The antibody in this tutorial covers a largely helical surface of a peptidyl-tRNA hydrolase from Bacteroidota. One helix runs through the site, presenting a mix of acidic, amide and hydrophobic side chains, with neighbouring loops and strands at the edges. The structures and effects described here are expectations from a structure prediction model, and real binding may differ.

The target sequence is: MANNEPKQVLVWRADLRNSNGQKVRTGKIAAQLAHASLGAILNYNLCDYTKLPTPVRQWLEGRFTKICVSVDSEHELLEIYNKAIQTGINVKLIKDAGLTEFNGVPTLTCLCLGPDYPSVIDPITSHLRLL

The starting antibody Fv, with its heavy and light variable domains, is: VH: EVQLQESGPSLVKPSQTLSLTCSVTGDSVARGAWSWIRKFPGNKLEYMGYINYAGSTYYHPSLKSRISITRDTSKNQYYLQLNSVTTEDTATYYCASGSLDVWGAGTTVTVSS VL: DIVLTQSPATLSVTPGDSVSLSCRASQSIVQFLHWYQQKSHESPRLLIKYAKYLTSGIPSRFSGSGSGTDFTLSINSVETEDFGMYFCQQSPSGSWTFGGGTKLEIK

Numbering runs sequentially along each chain. Antibody residues are marked heavy or light, and each variant is compared with the parent, the best design up to that point.

What happens with light Phe32Leu, in CDR-L1, where the phenyl ring rests against the target's Leu78, Tyr81 and Leu93? The modelled interaction gets much stronger, and this variant becomes the parent. Leucine stays against Tyr81 and Leu93 but leaves Leu78, and the antibody shifts. Heavy Ala33 now makes backbone-to-backbone hydrogen bonds with target Gln86 and Thr87, heavy Asn52 moves its bond from the Thr87 backbone to that of Gly88, and heavy Tyr50 lets go of Gln86. A smaller hydrophobic side chain may allow the heavy chain to settle more closely.

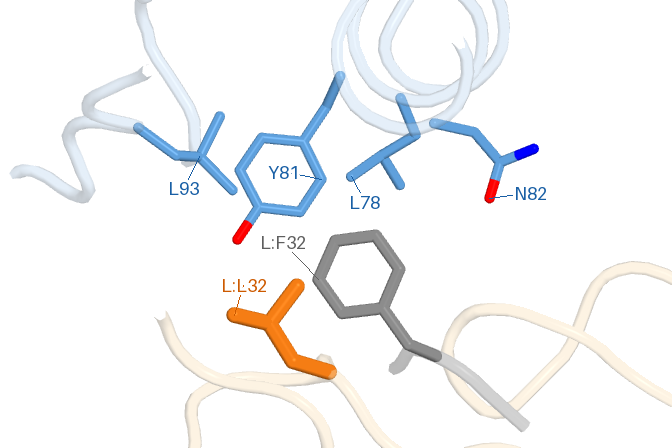
Light Phe32Leu beside target Leu78, Tyr81, Asn82 and Leu93, with the old side chain in gray, the new one in orange and target residues in blue. Each close-up shows one of several predicted models, with close polar atoms joined by dashes; the discussion ignores those that don't recur across predictions.

How does light Leu32Met fare, when the leucine it replaces touches target Tyr81 and Leu93? The modelled interface deteriorates sharply. Methionine lies against Tyr81 and Asn82 instead, and the pose moves again. Heavy Tyr50 regains contact with the target, but the new bonds from heavy Ala33 and Asn52 disappear. Since all three residues tried here are hydrophobic, leucine's compact, branched shape is probably what sets it apart.

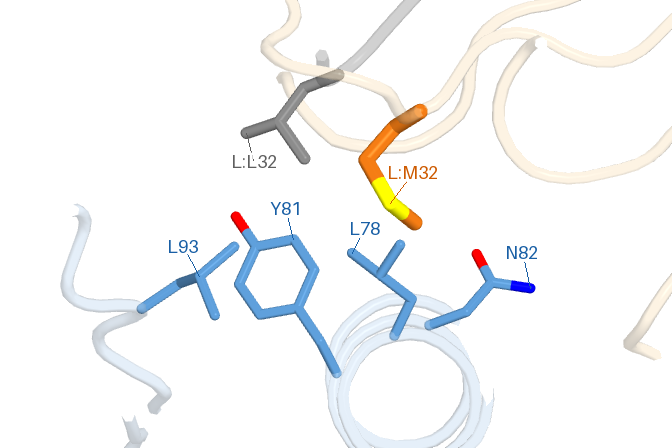
Light Leu32Met with target Leu78, Tyr81, Asn82 and Leu93.

What of heavy Arg31Gly, in CDR-H1, where the arginine only grazes target Thr87? The result is a large predicted loss. Glycine makes no lasting contact, the backbone bond between heavy Ala33 and Thr87 goes, and light Gln31 loses target Glu74 and Leu108. The arginine's faint contact cannot explain so much. Glycine's flexibility may loosen the loop that holds heavy Ala33 in place.

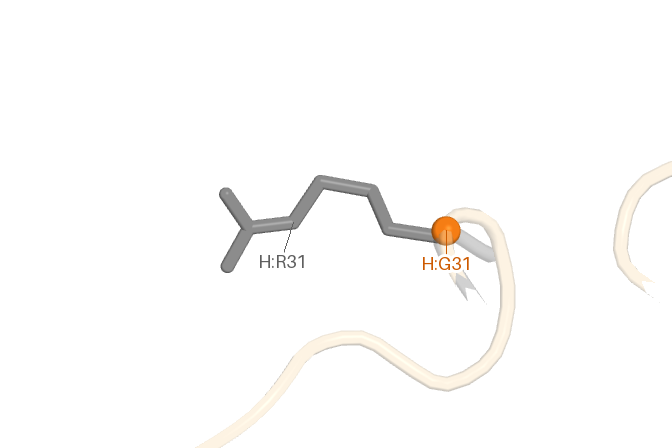
Heavy Arg31Gly, with the old binder laid onto the new pose and no target residue near enough to draw.

Light Lys52, in CDR-L2, forms a salt bridge with target Glu74, so what does light Lys52Tyr do? It is predicted to destabilize the complex greatly. The tyrosine finds no steady partner, and the backbone of heavy Ser99 also loses its hydrogen bond to target Gln86. A neutral ring seems a poor substitute for a flexible, positive side chain facing a carboxylate.

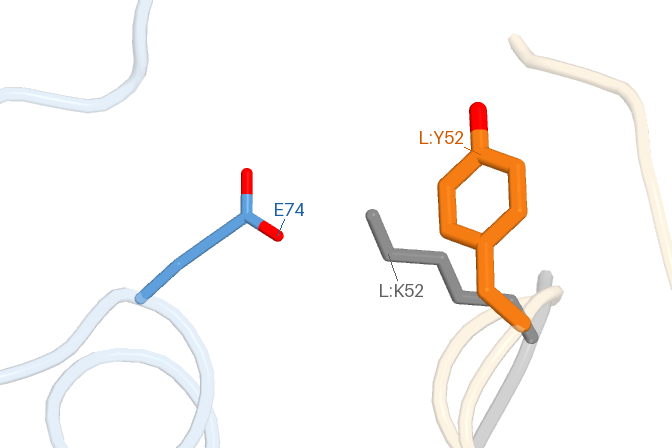
Light Lys52Tyr with target Glu74.

Next door, light Tyr53 hydrogen-bonds to target Glu74 and leans on His75 and Leu78. What follows from removing its hydroxyl with light Tyr53Phe? The modelled interaction gets much weaker. Phenylalanine keeps only His75, and light Lys49, in the framework, loses a hydrogen bond to target Asn82. The hydroxyl probably both bonds to the glutamate and holds the ring in position against the helix.

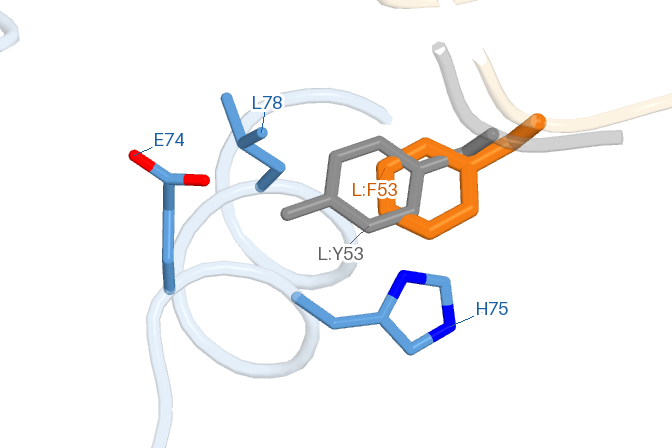
Light Tyr53Phe with target Glu74, His75 and Leu78.

How does the complex respond to heavy Asp101Ser, at a CDR-H3 position that hydrogen-bonds to target Asn82? A large loss is predicted, and the model can no longer place the antibody reliably. That leaves no trustworthy contacts to examine. Serine is shorter and uncharged, so it may fail to reach the asparagine's amide or to support the loop as aspartate does.

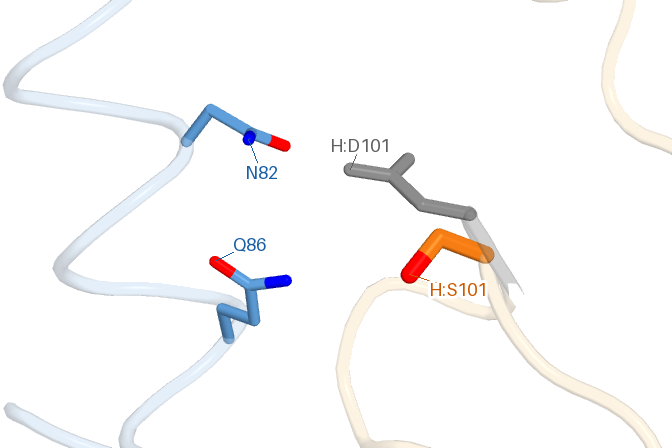
Heavy Asp101Ser with target Asn82 and Gln86.

Light Gln31, in CDR-L1, hydrogen-bonds to target Glu74 and touches Leu108. What is the effect of light Gln31Asn, the same amide on a side chain one carbon shorter? The modelled interface deteriorates severely. The pose shifts, leaving the asparagine just brushing target His75 and Glu79. The backbones of heavy Gly98 and Ser99 lose their bonds to Gln86, and light Tyr53 slips off Leu78. The amide apparently needs glutamine's reach to meet its partner in this pose.

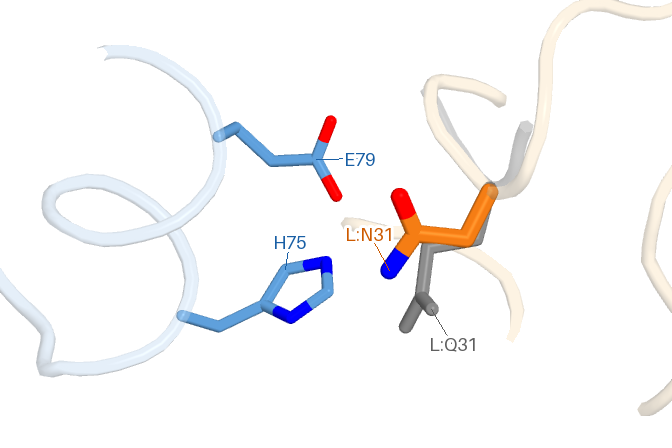
Light Gln31Asn with target His75 and Glu79, the old binder laid onto the new pose.

What about light Tyr50Asn, in CDR-L2, where the tyrosine lies across target Leu78, Tyr81 and Asn82 and hydrogen-bonds to the last of these? The modelled interaction becomes far weaker, with no dependable binding arrangement. Asparagine can form hydrogen bonds, but it is probably too small and polar to cover the stretch of helix that the aromatic ring does.

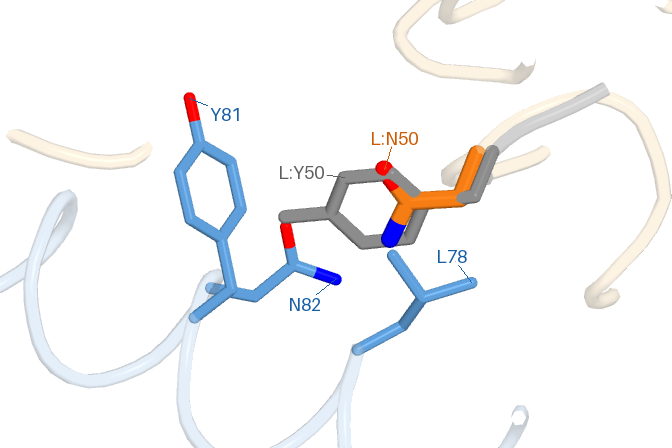
Light Tyr50Asn with target Leu78, Tyr81 and Asn82.

How does light Tyr53Ser compare with the tyrosine that links target Glu74, His75 and Leu78? This replacement is predicted to destabilize the complex badly, and the antibody's placement becomes uncertain. Serine has a hydroxyl, but holds it close to the backbone and has no ring. Read alongside the phenylalanine variant, this suggests that neither feature is enough alone.

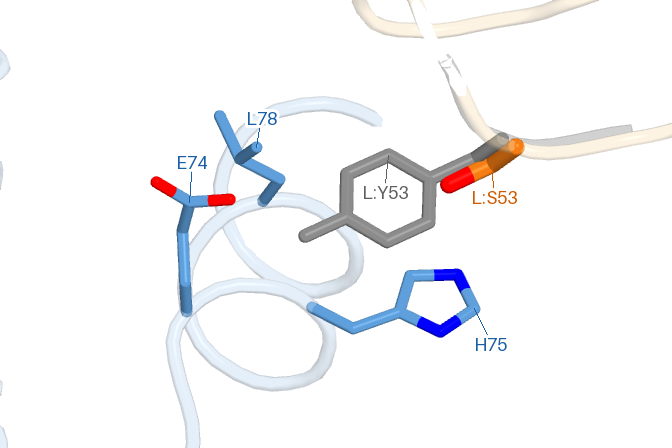
Light Tyr53Ser with target Glu74, His75 and Leu78, the variant laid onto the parent's pose.

What does heavy Arg31Lys bring, given the arginine's glancing contact with target Thr87? It brings a predicted gain, and the variant becomes the parent, retaining light Leu32. Lysine also just skims Thr87, but heavy Tyr53, in CDR-H2, gains a backbone-to-backbone hydrogen bond with that residue. The benefit looks indirect. Lysine may support the loop in a way glycine cannot, while its slimmer tip lets the neighbouring loop sit better than arginine does.

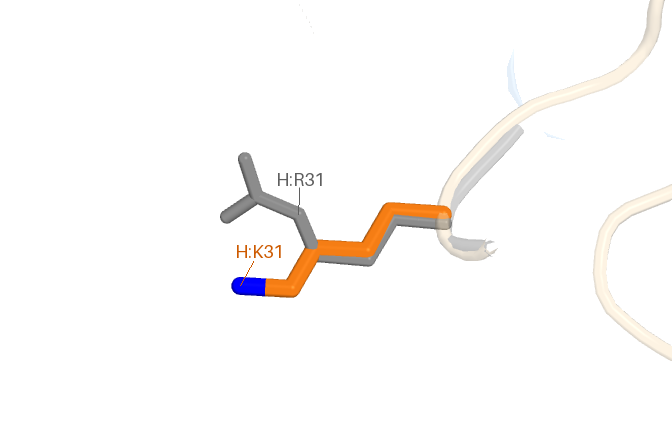
Heavy Arg31Lys, with no target residue near enough to draw.

Light Gly94, in CDR-L3, has no persistent contact with the target, so what comes of light Gly94Gln? The modelled interaction is essentially unchanged, and the parent is kept. Glutamine finds no steady partner either, suggesting that this position has room for a side chain but little to offer it.

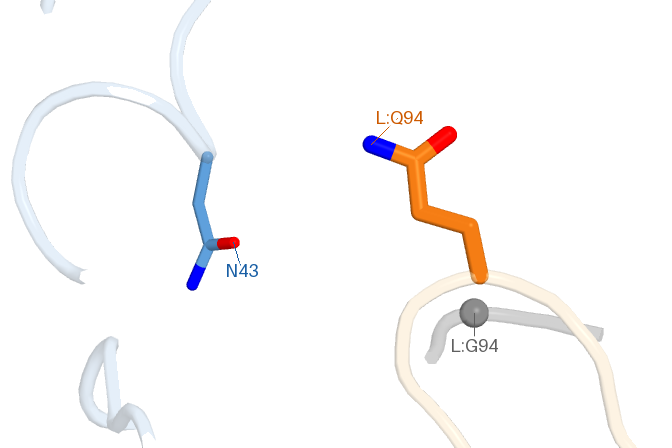
Light Gly94Gln with target Asn43.

Where does light Gln31Lys lead, putting a positive charge in place of the amide that meets target Glu74 and Leu108? The modelled interaction gets weaker. Lysine does lie against Glu74 and form a salt bridge with it, but the Leu108 contact goes. So do the bonds from heavy Tyr53 to target Thr87 and from heavy Asp101 to Asn82. With light Lys52 already paired to Glu74, another charge may add too little to offset these losses. Glutamine seems to fit better than either the shorter amide or the longer amine.

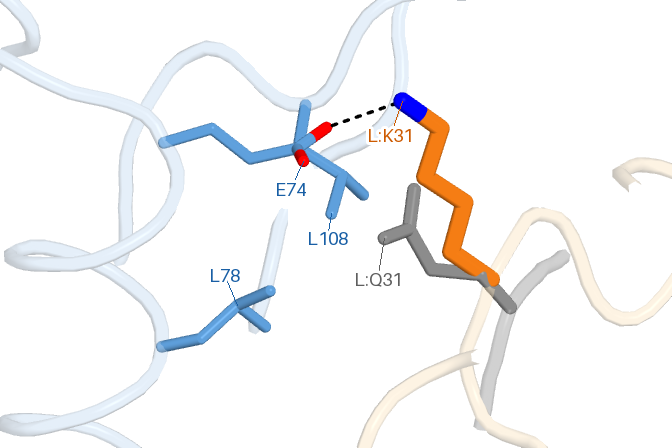
Light Gln31Lys with target Glu74, Leu78 and Leu108.

What is the outcome of light Tyr53Glu, at the tyrosine that bonds to target Glu74 and rests on His75 and Leu78? Here the predicted loss is large, and the model settles on no convincing pose. Like serine, glutamate lacks the ring, and its negative charge would probably be repelled by Glu74. All three replacements point to a need for ring and hydroxyl together.

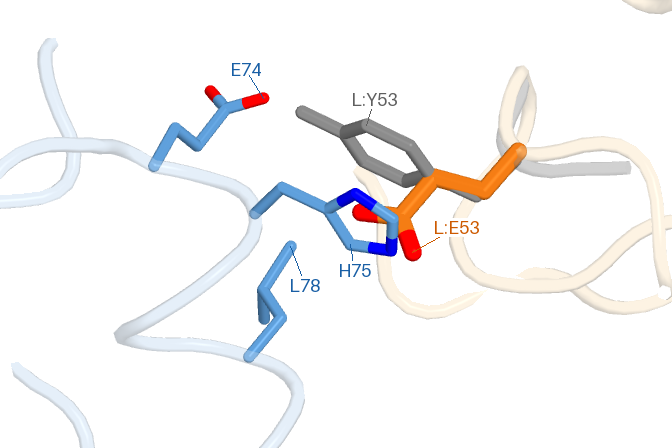
Light Tyr53Glu with target Glu74, His75 and Leu78, the variant laid onto the parent's pose.

And light Ser93Asp, at a CDR-L3 serine that stays clear of the target? The modelled interface holds about level, so the replacement is not carried forward. Aspartate also makes no steady contact. Light Trp96 picks up a contact with target Ile85, but this brings no clear predicted benefit.

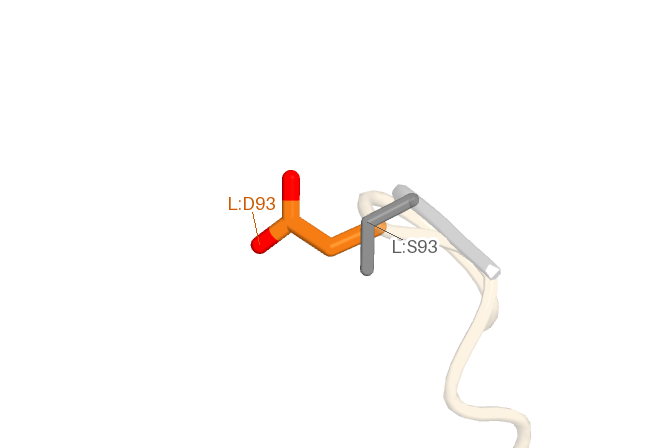
Light Ser93Asp, with no target residue near enough to draw.

The best design overall is light Phe32Leu + heavy Arg31Lys. Its interface is modelled with confidence, and its predicted interaction is much stronger than that of the starting antibody.

Its sequences are: VH: EVQLQESGPSLVKPSQTLSLTCSVTGDSVAKGAWSWIRKFPGNKLEYMGYINYAGSTYYHPSLKSRISITRDTSKNQYYLQLNSVTTEDTATYYCASGSLDVWGAGTTVTVSS VL: DIVLTQSPATLSVTPGDSVSLSCRASQSIVQLLHWYQQKSHESPRLLIKYAKYLTSGIPSRFSGSGSGTDFTLSINSVETEDFGMYFCQQSPSGSWTFGGGTKLEIK

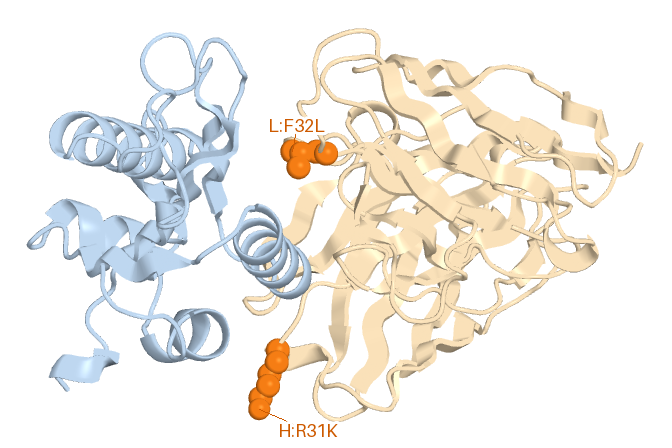
The whole final complex, with the target in pale blue, the antibody in pale orange and the side chains that differ from the start as orange spheres.

The predictions favor a binder that follows the target's helix from Glu74 to Thr87. Around Glu74 they favor a positive lysine at light 52, a glutamine at light 31 that also reaches Leu108, and a tyrosine at light 53 whose ring covers His75 and Leu78. The middle of the helix, at Leu78, Tyr81 and Asn82, suits a tyrosine at light 50, with a compact leucine at light 32 beside Tyr81 and an aspartate at heavy 101 bonding to Asn82.

At the far end, target Gln86, Thr87 and Gly88 are held largely by hydrogen bonds, many involving backbone atoms, from heavy Ala33, Asn52, Tyr53 and Ser97 through Ser99. These positions are not varied here, but both predicted gains come with new backbone bonds in this region. Nearby, lysine is the preferred residue at heavy 31, while light 93 and 94 tolerate the replacements tried without clear benefit.

The predictions argue against shortening side chains that reach a polar partner, stripping the ring or hydroxyl from the light-chain contact tyrosines, putting glycine at heavy 31, and facing Glu74 with another acid. They also caution against adding a salt bridge at the expense of contacts elsewhere in the interface.